# Nanobody side chains at a mixed polar and nonpolar site on MtbC1

A surface that mixes charged and oily groups poses a chemical problem: burying nonpolar atoms is favorable, but stripping water from a charge is costly unless a partner compensates. The site on the methanogenic corrinoid protein MtbC1 from Solirubrobacter was such a surface, with prolines, alanines and aromatic rings among acidic and basic side chains. All structures and binding effects described here were predicted by computation and should not be taken as experimental results.

Target sequence: MSLDEHRTDFLDALLARDSARARGVVEAALENGTPVPDLYLSVLAPALREVGHRWAMGELNVAEEHYATAIAQSILDGLSRRLPRAERDGRLAVVTGTPGEQHALGARMVGDFLEADGWEVIQLGPGVPAEDLFALVEREQPDLVALSTATAGALDGVAEVLGGLARLSPRPFVVAGGQVWTASTRSTALELGADHVEQDPRQLVAYLYERIPPPG

Starting nanobody: QLQLVESGGGLVQAGGSLRLSCTASGFSRTVGWFRQGPGKEREFVASIHVIFSITNYADSVKGRFTISRDNAKNTLYLQMNSLKSEDTAVYYCAAGVRVLLKEVPGVDDMDYWGKGTRVTVSS

Computed backbone of the complex, before any changes:
Amino acid sequence: MSLDEHRTDFLDALLARDSARARGVVEAALENGTPVPDLYLSVLAPALREVGHRWAMGELNVAEEHYATAIAQSILDGLSRRLPRAERDGRLAVVTGTPGEQHALGARMVGDFLEADGWEVIQLGPGVPAEDLFALVEREQPDLVALSTATAGALDGVAEVLGGLARLSPRPFVVAGGQVWTASTRSTALELGADHVEQDPRQLVAYLYERIPPPG
Amino acid sequence: QLQLVESGGGLVQAGGSLRLSCTASGFSRTVGWFRQGPGKEREFVASIHVIFSITNYADSVKGRFTISRDNAKNTLYLQMNSLKSEDTAVYYCAAGVRVLLKEVPGVDDMDYWGKGTRVTVSS
């Protein structure tokens, strides 16, 4: 069964509110040797994007969207334990979704991949106000802030966060990511204050190894 | 010091199959196989990213060789099918600390090497 077929079955299970079926799709893919990162990026993320889209179009209410998201989060908890892990190497990241968004699953996936690559990660849940993010960054002095943004409706929040982070001293290195960024909109994130834009979490980890290598 | 220990080399008839193994003593981000045939430079065969499982193959082995890894055993495998006399070489396990997601690794990209295991493919 292809990744596309797994994605379709997983989405159908989420829309049917069938958590056992959703888990069964993931378990079958694992038994067939599907790599865990492929399940993150080619099955779970696209299915949740479609759930979010249907919610935005009024085809799902908040309860239906939250239920689908909760199933996916539970499955991600199991998958994250299957990732091979480097030892912690002294790099610290704050990984967060954008203020005003209800979900931080894109940020969760970035955090899981950074942890696998040896980063210590402060993973923020949804709904963190920008001022609280700034206070955390000032206190923790991370090497990286990764801001994940899923929808265009959150772009005012992006501008607020990027502007505020740029005013901190020392200024953290800031990456803007998530599905909101396209080839035509990448320059907007840079103009707003991001140091780098990357939509693919695997490519982000590779880029960061070059730009912010482990100490020593 | 990361140590790499290969096994599984030997003599095999053309068209046959052989499976190489490499056990690593520690973590690295990219692991792979290189080979050195008689009178030739060491050349890339296959690689796999330890975390992301992205694989790369030399054109000469695509469709015939399969790289895989057992994370729990920290062991790298190379399944070699449809072997040809051109596959005769010393096969080296190699490991690199860098993340090499988009590039086929060269010899200079690898930080640790095994001692090699000889594969001889007879006509």

Numbering runs sequentially along each chain and follows no antibody scheme. Every mutation was in the binder, and each variant was built on, and compared with, the best design so far.

## Variant 1: Phe27Trp and Pro105Leu

Binder Phe27 rested against the target's loop residues Arg85 and Ala86, while binder Pro105 had no stable contact. According to the prediction, the two mutations made the binder better at holding the target, and both were kept.

Trp27 also reached target Pro84, Leu105 made no lasting contact, and binder Phe52 lost target Pro37. The larger ring may have covered the loop better, but neither mutation was tested alone.

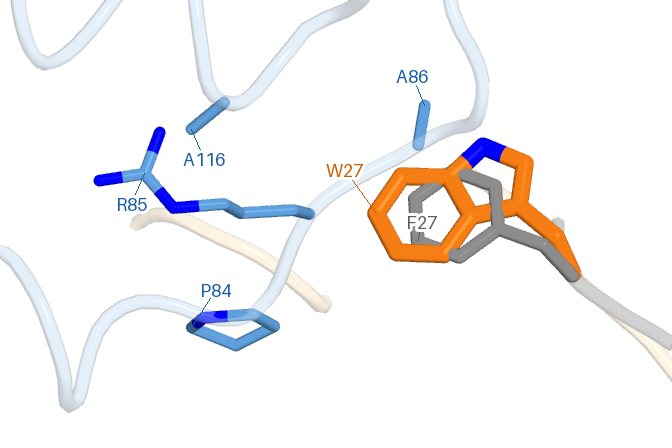
Phe27Trp, with the old side chain in gray, the new one in orange, and target Pro84, Arg85, Ala86 and Ala116 in blue. Here and below, any dashes link polar atoms that lie close in one sampled model; the text goes by what most predictions agree on, which may be fewer bonds.

## Variant 2: His49Leu

Binder His49 had no persistent partner on the target. Swapped into the best design so far, His49Leu boosted predicted binding and was carried forward.

Leu49 had no such partner either. Elsewhere, binder Arg29 formed a salt bridge with target Asp89 and binder Val99 met target Val205, while binder Trp27 lost target Pro84 and Arg85. An indirect effect on loop shape was possible, but the contacts gave no clear explanation.

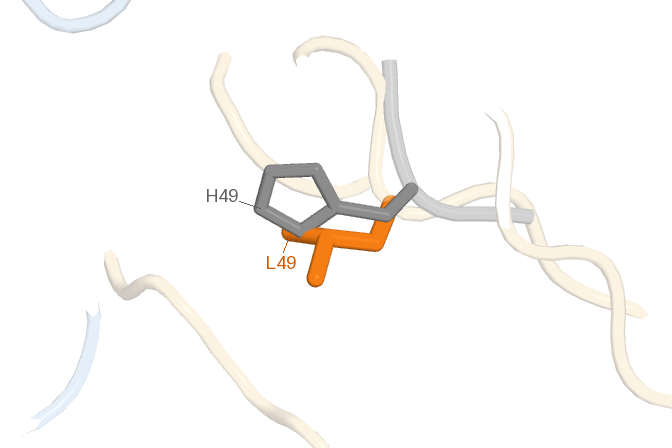
His49Leu, with no target residue near enough to be drawn.

## Variant 3: Leu101His

Binder Leu101 lay along a target helix, touching Arg202, Gln203 and Ala206. Versus the best design so far, Leu101His was predicted to bind worse, so leucine stayed.

His101 still touched target Arg202 and Gln203 and hydrogen-bonded to the Arg202 backbone, but lost Ala206. The new bond probably did not repay the loss of leucine's nonpolar fit.

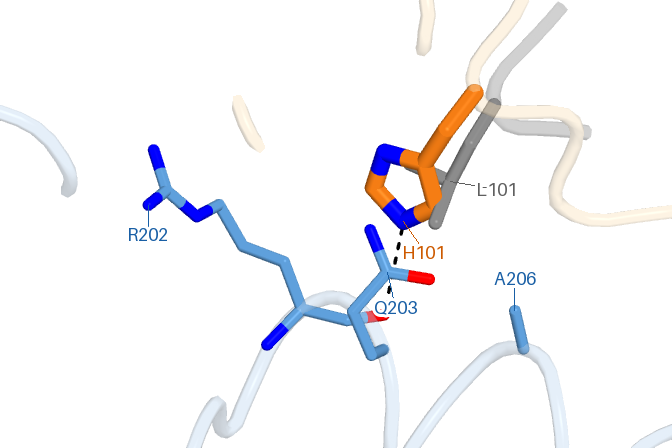
Leu101His beside target Arg202, Gln203 and Ala206.

## Variant 4: Arg29Glu and Leu101Val

Binder Arg29 formed salt bridges with target Asp89 and Asp117, hydrogen-bonded to the latter's backbone and leaned on target Tyr209, close to the like charge of target Arg91. Binder Leu101 covered target Arg202, Gln203 and Ala206. The paired mutations severely compromised predicted affinity and were dropped.

The complex could not be modelled with confidence. Placing a negative charge beside the target's aspartates probably caused repulsion, although the shorter valine may also have contributed.

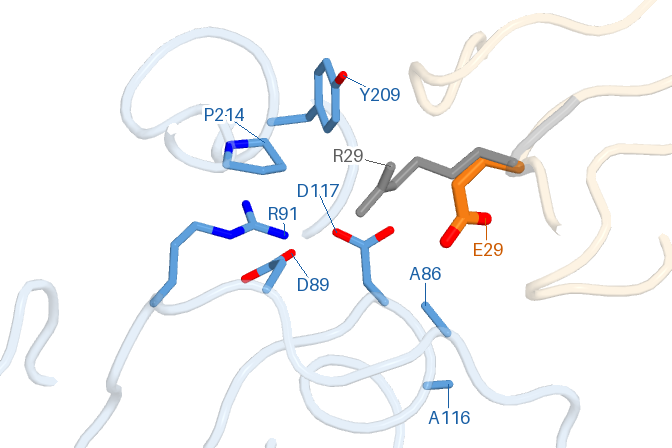
Arg29Glu laid onto the earlier design's pose, near target Asp89, Arg91, Asp117 and Tyr209.

## Variant 5: Ser28Ala

Binder Ser28 made no regular contact with the target. Following Ser28Ala, computed binding was essentially unaltered, and serine was retained.

Alanine did not engage the target either, suggesting that the hydroxyl mattered little here.

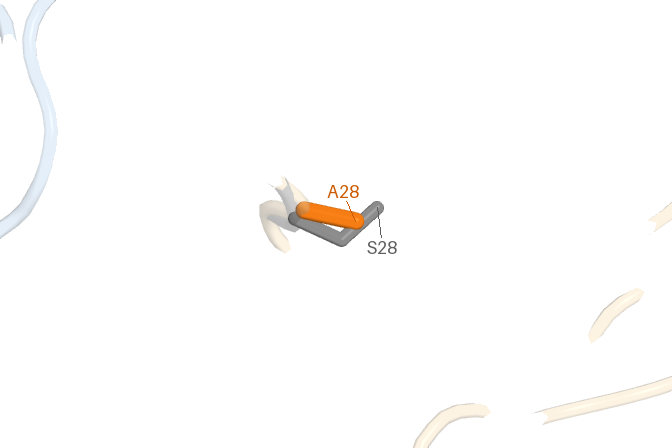
Ser28Ala, with no target residue within drawing distance.

## Variant 6: Ser53Gly

Binder Ser53 sat against Pro35 in a target loop. The prediction was that Ser53Gly made the binder far worse at holding the target, and it was not kept.

Gly53 only grazed that proline, and binder Leu101 lost target Arg202. Glycine removes the side chain and frees the backbone, so both lost contact and a looser loop were plausible causes.

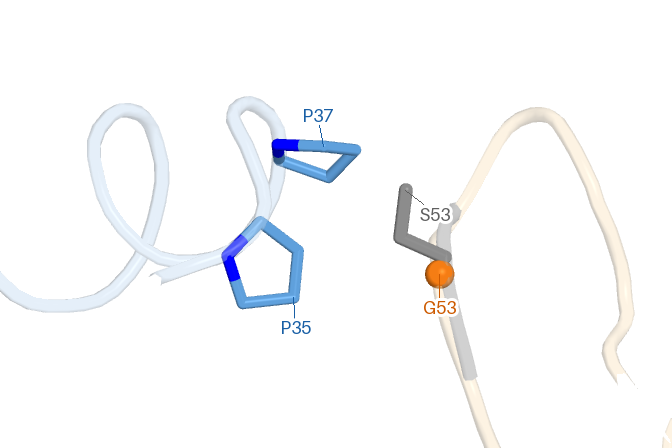
Ser53Gly near target Pro35 and Pro37.

## Variant 7: Val31Met and Ile54Asn

Binder Val31 had no sustained target contact, and binder Ile54 only brushed target Arg202. Introduced into the best design so far, the pair improved modelled binding, and both mutations were carried forward.

Met31 and Asn54 engaged the target no more than their predecessors. However, binder Trp27 regained target Pro84 and Arg85, and binder Phe52 reached target Pro201. Binder Arg29 lost its bridge to target Asp89, and binder Val99 left target Val205. The loops may have settled differently, though neither mutation could be credited separately.

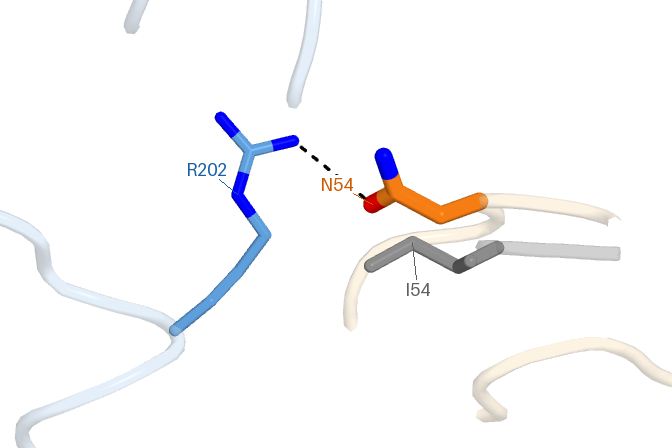
Ile54Asn beside target Arg202.

## Variant 8: Ile51Ser and Arg98Tyr

Binder Ile51 nestled against the target's helical Ala116 and Asp117. Binder Arg98 lay across target Tyr209 and Glu210, forming a salt bridge with the glutamate. Against the best design so far, this variant was expected to bind far worse and was set aside.

No reliable binding arrangement emerged. Losing a nonpolar contact, a charge pair or both could have been responsible.

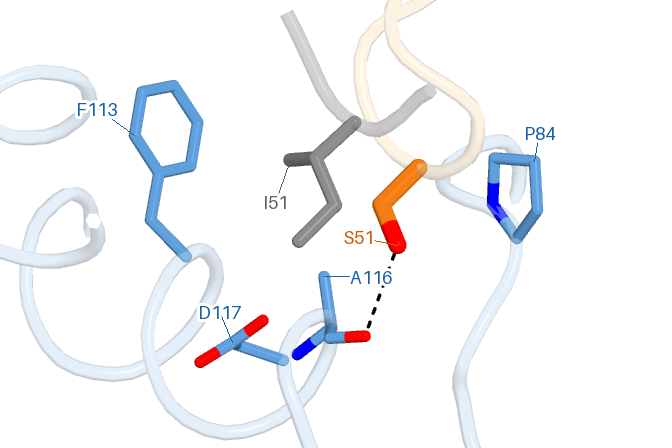
Ile51Ser with target Pro84, Phe113, Ala116 and Asp117.

## Variant 9: Arg29His and Arg98Met

Binder Arg29 paired with target Asp117 and binder Arg98 with target Glu210, and both touched target Tyr209. These mutations greatly compromised computed affinity, so both arginines stayed.

His29 hydrogen-bonded to target Asp117 but lost the salt bridge and the tyrosine contact. Met98 kept its neighbors without the charge pair. Binder Leu49, Val50 and Ile51 gained contacts with target Arg202, Pro84 and Phe113, respectively, while binder Ser53 lost target Pro35. The added contacts apparently could not replace the salt bridges, though each mutation's share was unresolved.

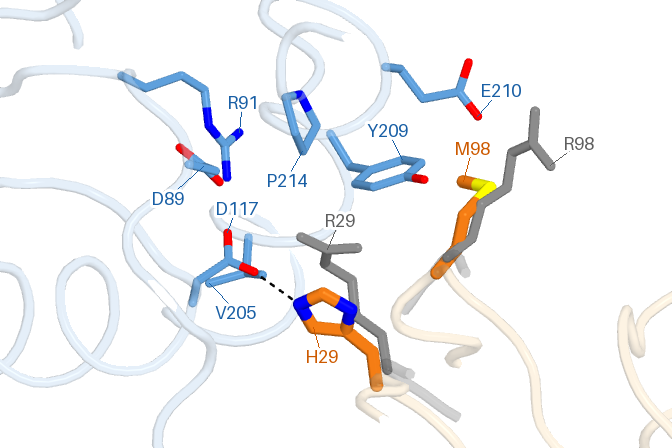
Arg29His and Arg98Met among target residues including Asp89, Asp117, Tyr209 and Glu210.

## Variant 10: Val50Tyr

Binder Val50 made only glancing contact with target Pro84. Following Val50Tyr, predicted binding was sharply reduced, and valine remained.

Tyr50 pressed against that proline, but binder Trp27 and Asn71 both lost it, and Trp27 also left target Arg85. The bulky ring probably gained its contact by displacing its neighbors.

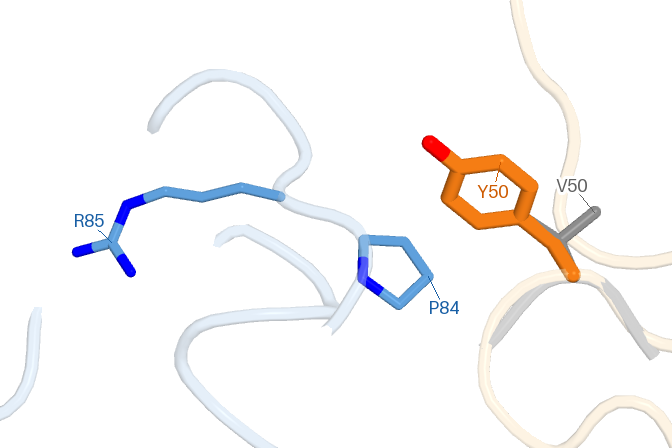
Val50Tyr next to target Pro84 and Arg85.

## Variant 11: Leu101Gly

At this stage, binder Leu101 touched target Arg202 and Gln203. According to the prediction, Leu101Gly left the binder much worse at holding the target, and it was discarded.

Gly101 had no lasting contact. As with histidine, the result suggested that an aliphatic side chain suited this helix, where even polar residues offer carbon-rich stems to lean on.

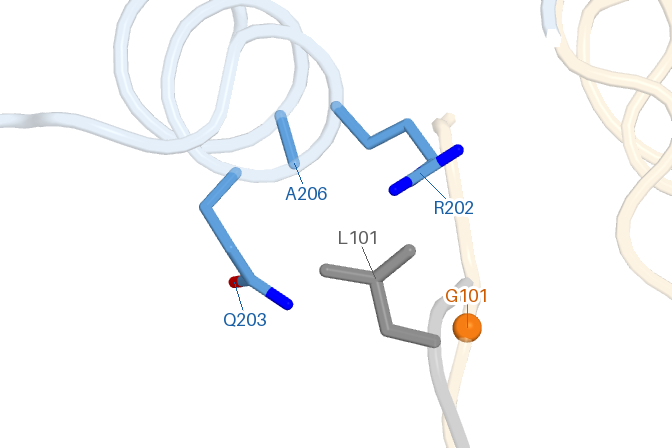
Leu101Gly beside target Arg202, Gln203 and Ala206.

## Variant 12: Ile51Asp

Binder Ile51 contacted target Ala116 and Asp117. Placed in the best design so far, Ile51Asp strongly impaired modelled binding and was not adopted.

The binder's placement became uncertain. A carboxylate here would probably have been both poorly hydrated and repelled by target Asp117. The earlier serine variant also fitted a preference for nonpolar character.

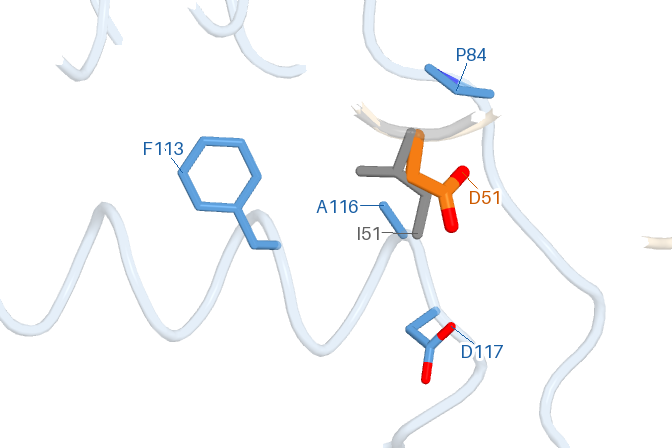
Ile51Asp laid onto the earlier design's pose, near target Pro84, Phe113, Ala116 and Asp117.

## Variant 13: Arg29Lys

Binder Arg29 held target Asp117 through a salt bridge and a backbone hydrogen bond, and rested on target Tyr209. Compared with the best design so far, Arg29Lys was predicted to bind far worse, so arginine was kept.

Lys29 preserved both bonds but lost the tyrosine, as did binder Val97, while binder Val99 gained target Val205. Positive charge alone seemed insufficient: arginine's longer reach and flat guanidinium group probably let it engage the aspartate and the ring together.

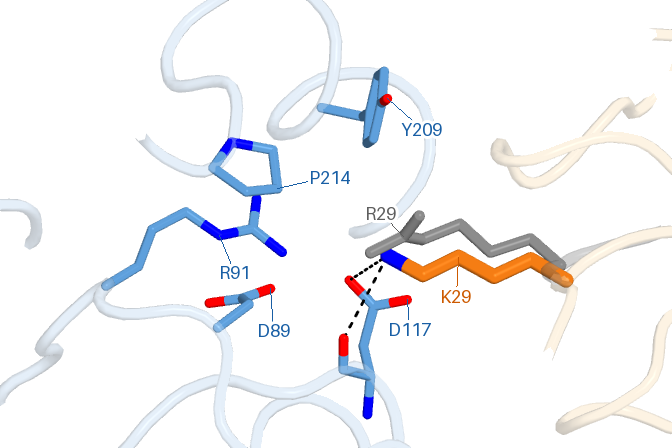
Arg29Lys with target Asp89, Arg91, Asp117, Tyr209 and Pro214.

## Variant 14: Phe52Ile and Leu101Asp

Binder Phe52 fitted among target Phe113, Pro201, Arg202 and Val205, and binder Leu101 met target Arg202 and Gln203. The mutations heavily compromised expected affinity, and neither was retained.

Ile52 kept only target Arg202 and Val205, and Asp101 found no stable partner. Binder Val97 lost target Tyr209, and binder Arg98 lost its salt bridge. Binder Val50 gained target Pro84, and binder Asn71 hydrogen-bonded to the backbone of target Arg82. Reduced nonpolar coverage at either mutated position was a likely cause.

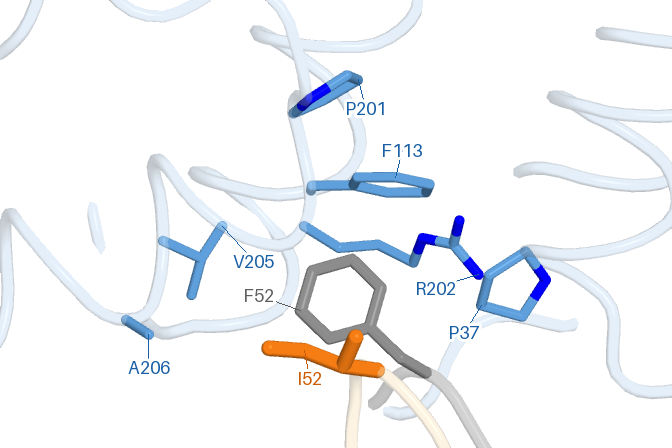
Phe52Ile among target residues including Phe113, Pro201, Arg202 and Val205.

## Variant 15: Asn54Gln

Binder Asn54 just skimmed target Arg202. After Asn54Gln, predicted binding was about the same, and asparagine stayed.

The longer Gln54 formed a hydrogen bond with that arginine. Such a bond may merely have replaced bonds to water, giving little net benefit.

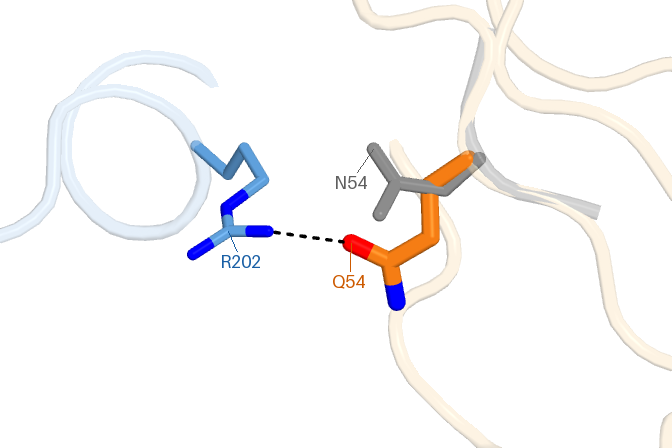
Asn54Gln beside target Arg202.

## Variant 16: Ile51Leu and Ser53Val

Binder Ile51 lay against target Ala116 and Asp117, and binder Ser53 against target Pro35. In the prediction, the pair made the binder worse at holding the target and was dropped.

Leu51 kept target Ala116 but exchanged target Asp117 for Pro84 and Phe113, while Val53 still touched target Pro35. Isoleucine's branching or serine's small polar group may have mattered, but the contacts did not settle which.

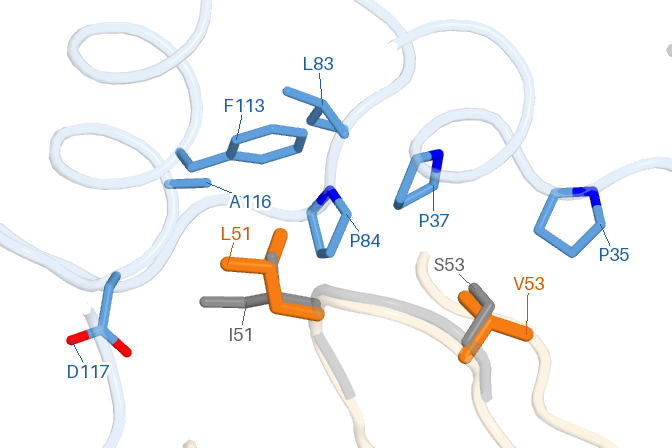
Ile51Leu and Ser53Val with target residues including Pro35, Pro84, Phe113, Ala116 and Asp117.

## Variant 17: Ser53Gly

Binder Ser53 still rested on target Pro35, now in a design carrying Met31 and Asn54. Swapped into this background, Ser53Gly impaired predicted binding, though less severely than before, and serine was retained.

Gly53 had no consistent contact, while binder Phe52 gained target Pro37. That gain may have cushioned the loss, illustrating how a mutation's cost can depend on its surroundings.

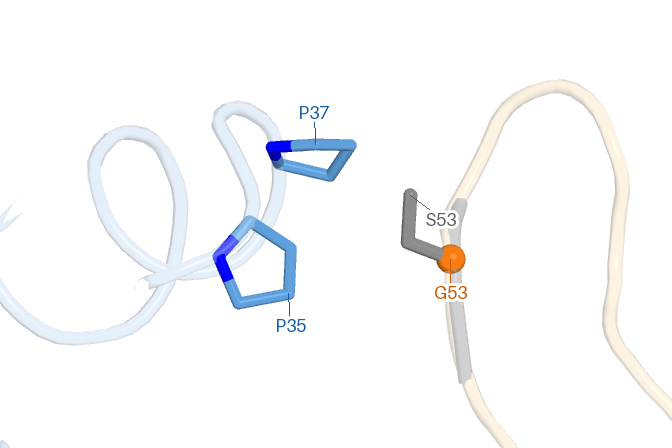
Ser53Gly with target Pro35 and Pro37.

## The resulting design

The best design overall was variant 7, carrying Phe27Trp, Val31Met, His49Leu, Ile54Asn and Pro105Leu. It was predicted to bind far better than the start, and its interface was modelled with confidence.

Final sequence: QLQLVESGGGLVQAGGSLRLSCTASGWSRTMGWFRQGPGKEREFVASILVIFSNTNYADSVKGRFTISRDNAKNTLYLQMNSLKSEDTAVYYCAAGVRVLLKEVLGVDDMDYWGKGTRVTVSS

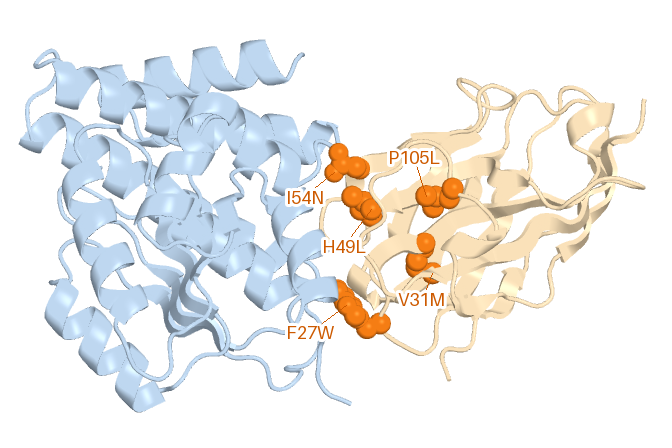
The whole final complex, with the target in pale blue, the binder in pale orange and the side chains that differ from the start as orange spheres.

## What this target wanted from a binder

The predictions favored arginine at binder position 29, joining target Asp117 and Tyr209, and aliphatic side chains at 51 and 101: isoleucine against target Ala116 and Asp117, and leucine along target Arg202 and Gln203. Serine at 53 suited target Pro35.

With less certainty, since these positions changed only in pairs, they favored tryptophan at 27 over the target's Pro84 to Ala86 loop, phenylalanine at 52 between target Phe113 and Val205, and arginine at 98 opposite target Glu210. Leucine at 49 helped without a steady contact of its own, so positions outside the contact surface also deserved attention.

The predictions disfavored an acid facing target Asp117, lysine as a stand-in for binder Arg29, glycine at binder position 53 or 101, and a bulky tyrosine at 50. Overall, they favored preserving nonpolar fit and well-shaped charge pairs over adding an isolated hydrogen bond.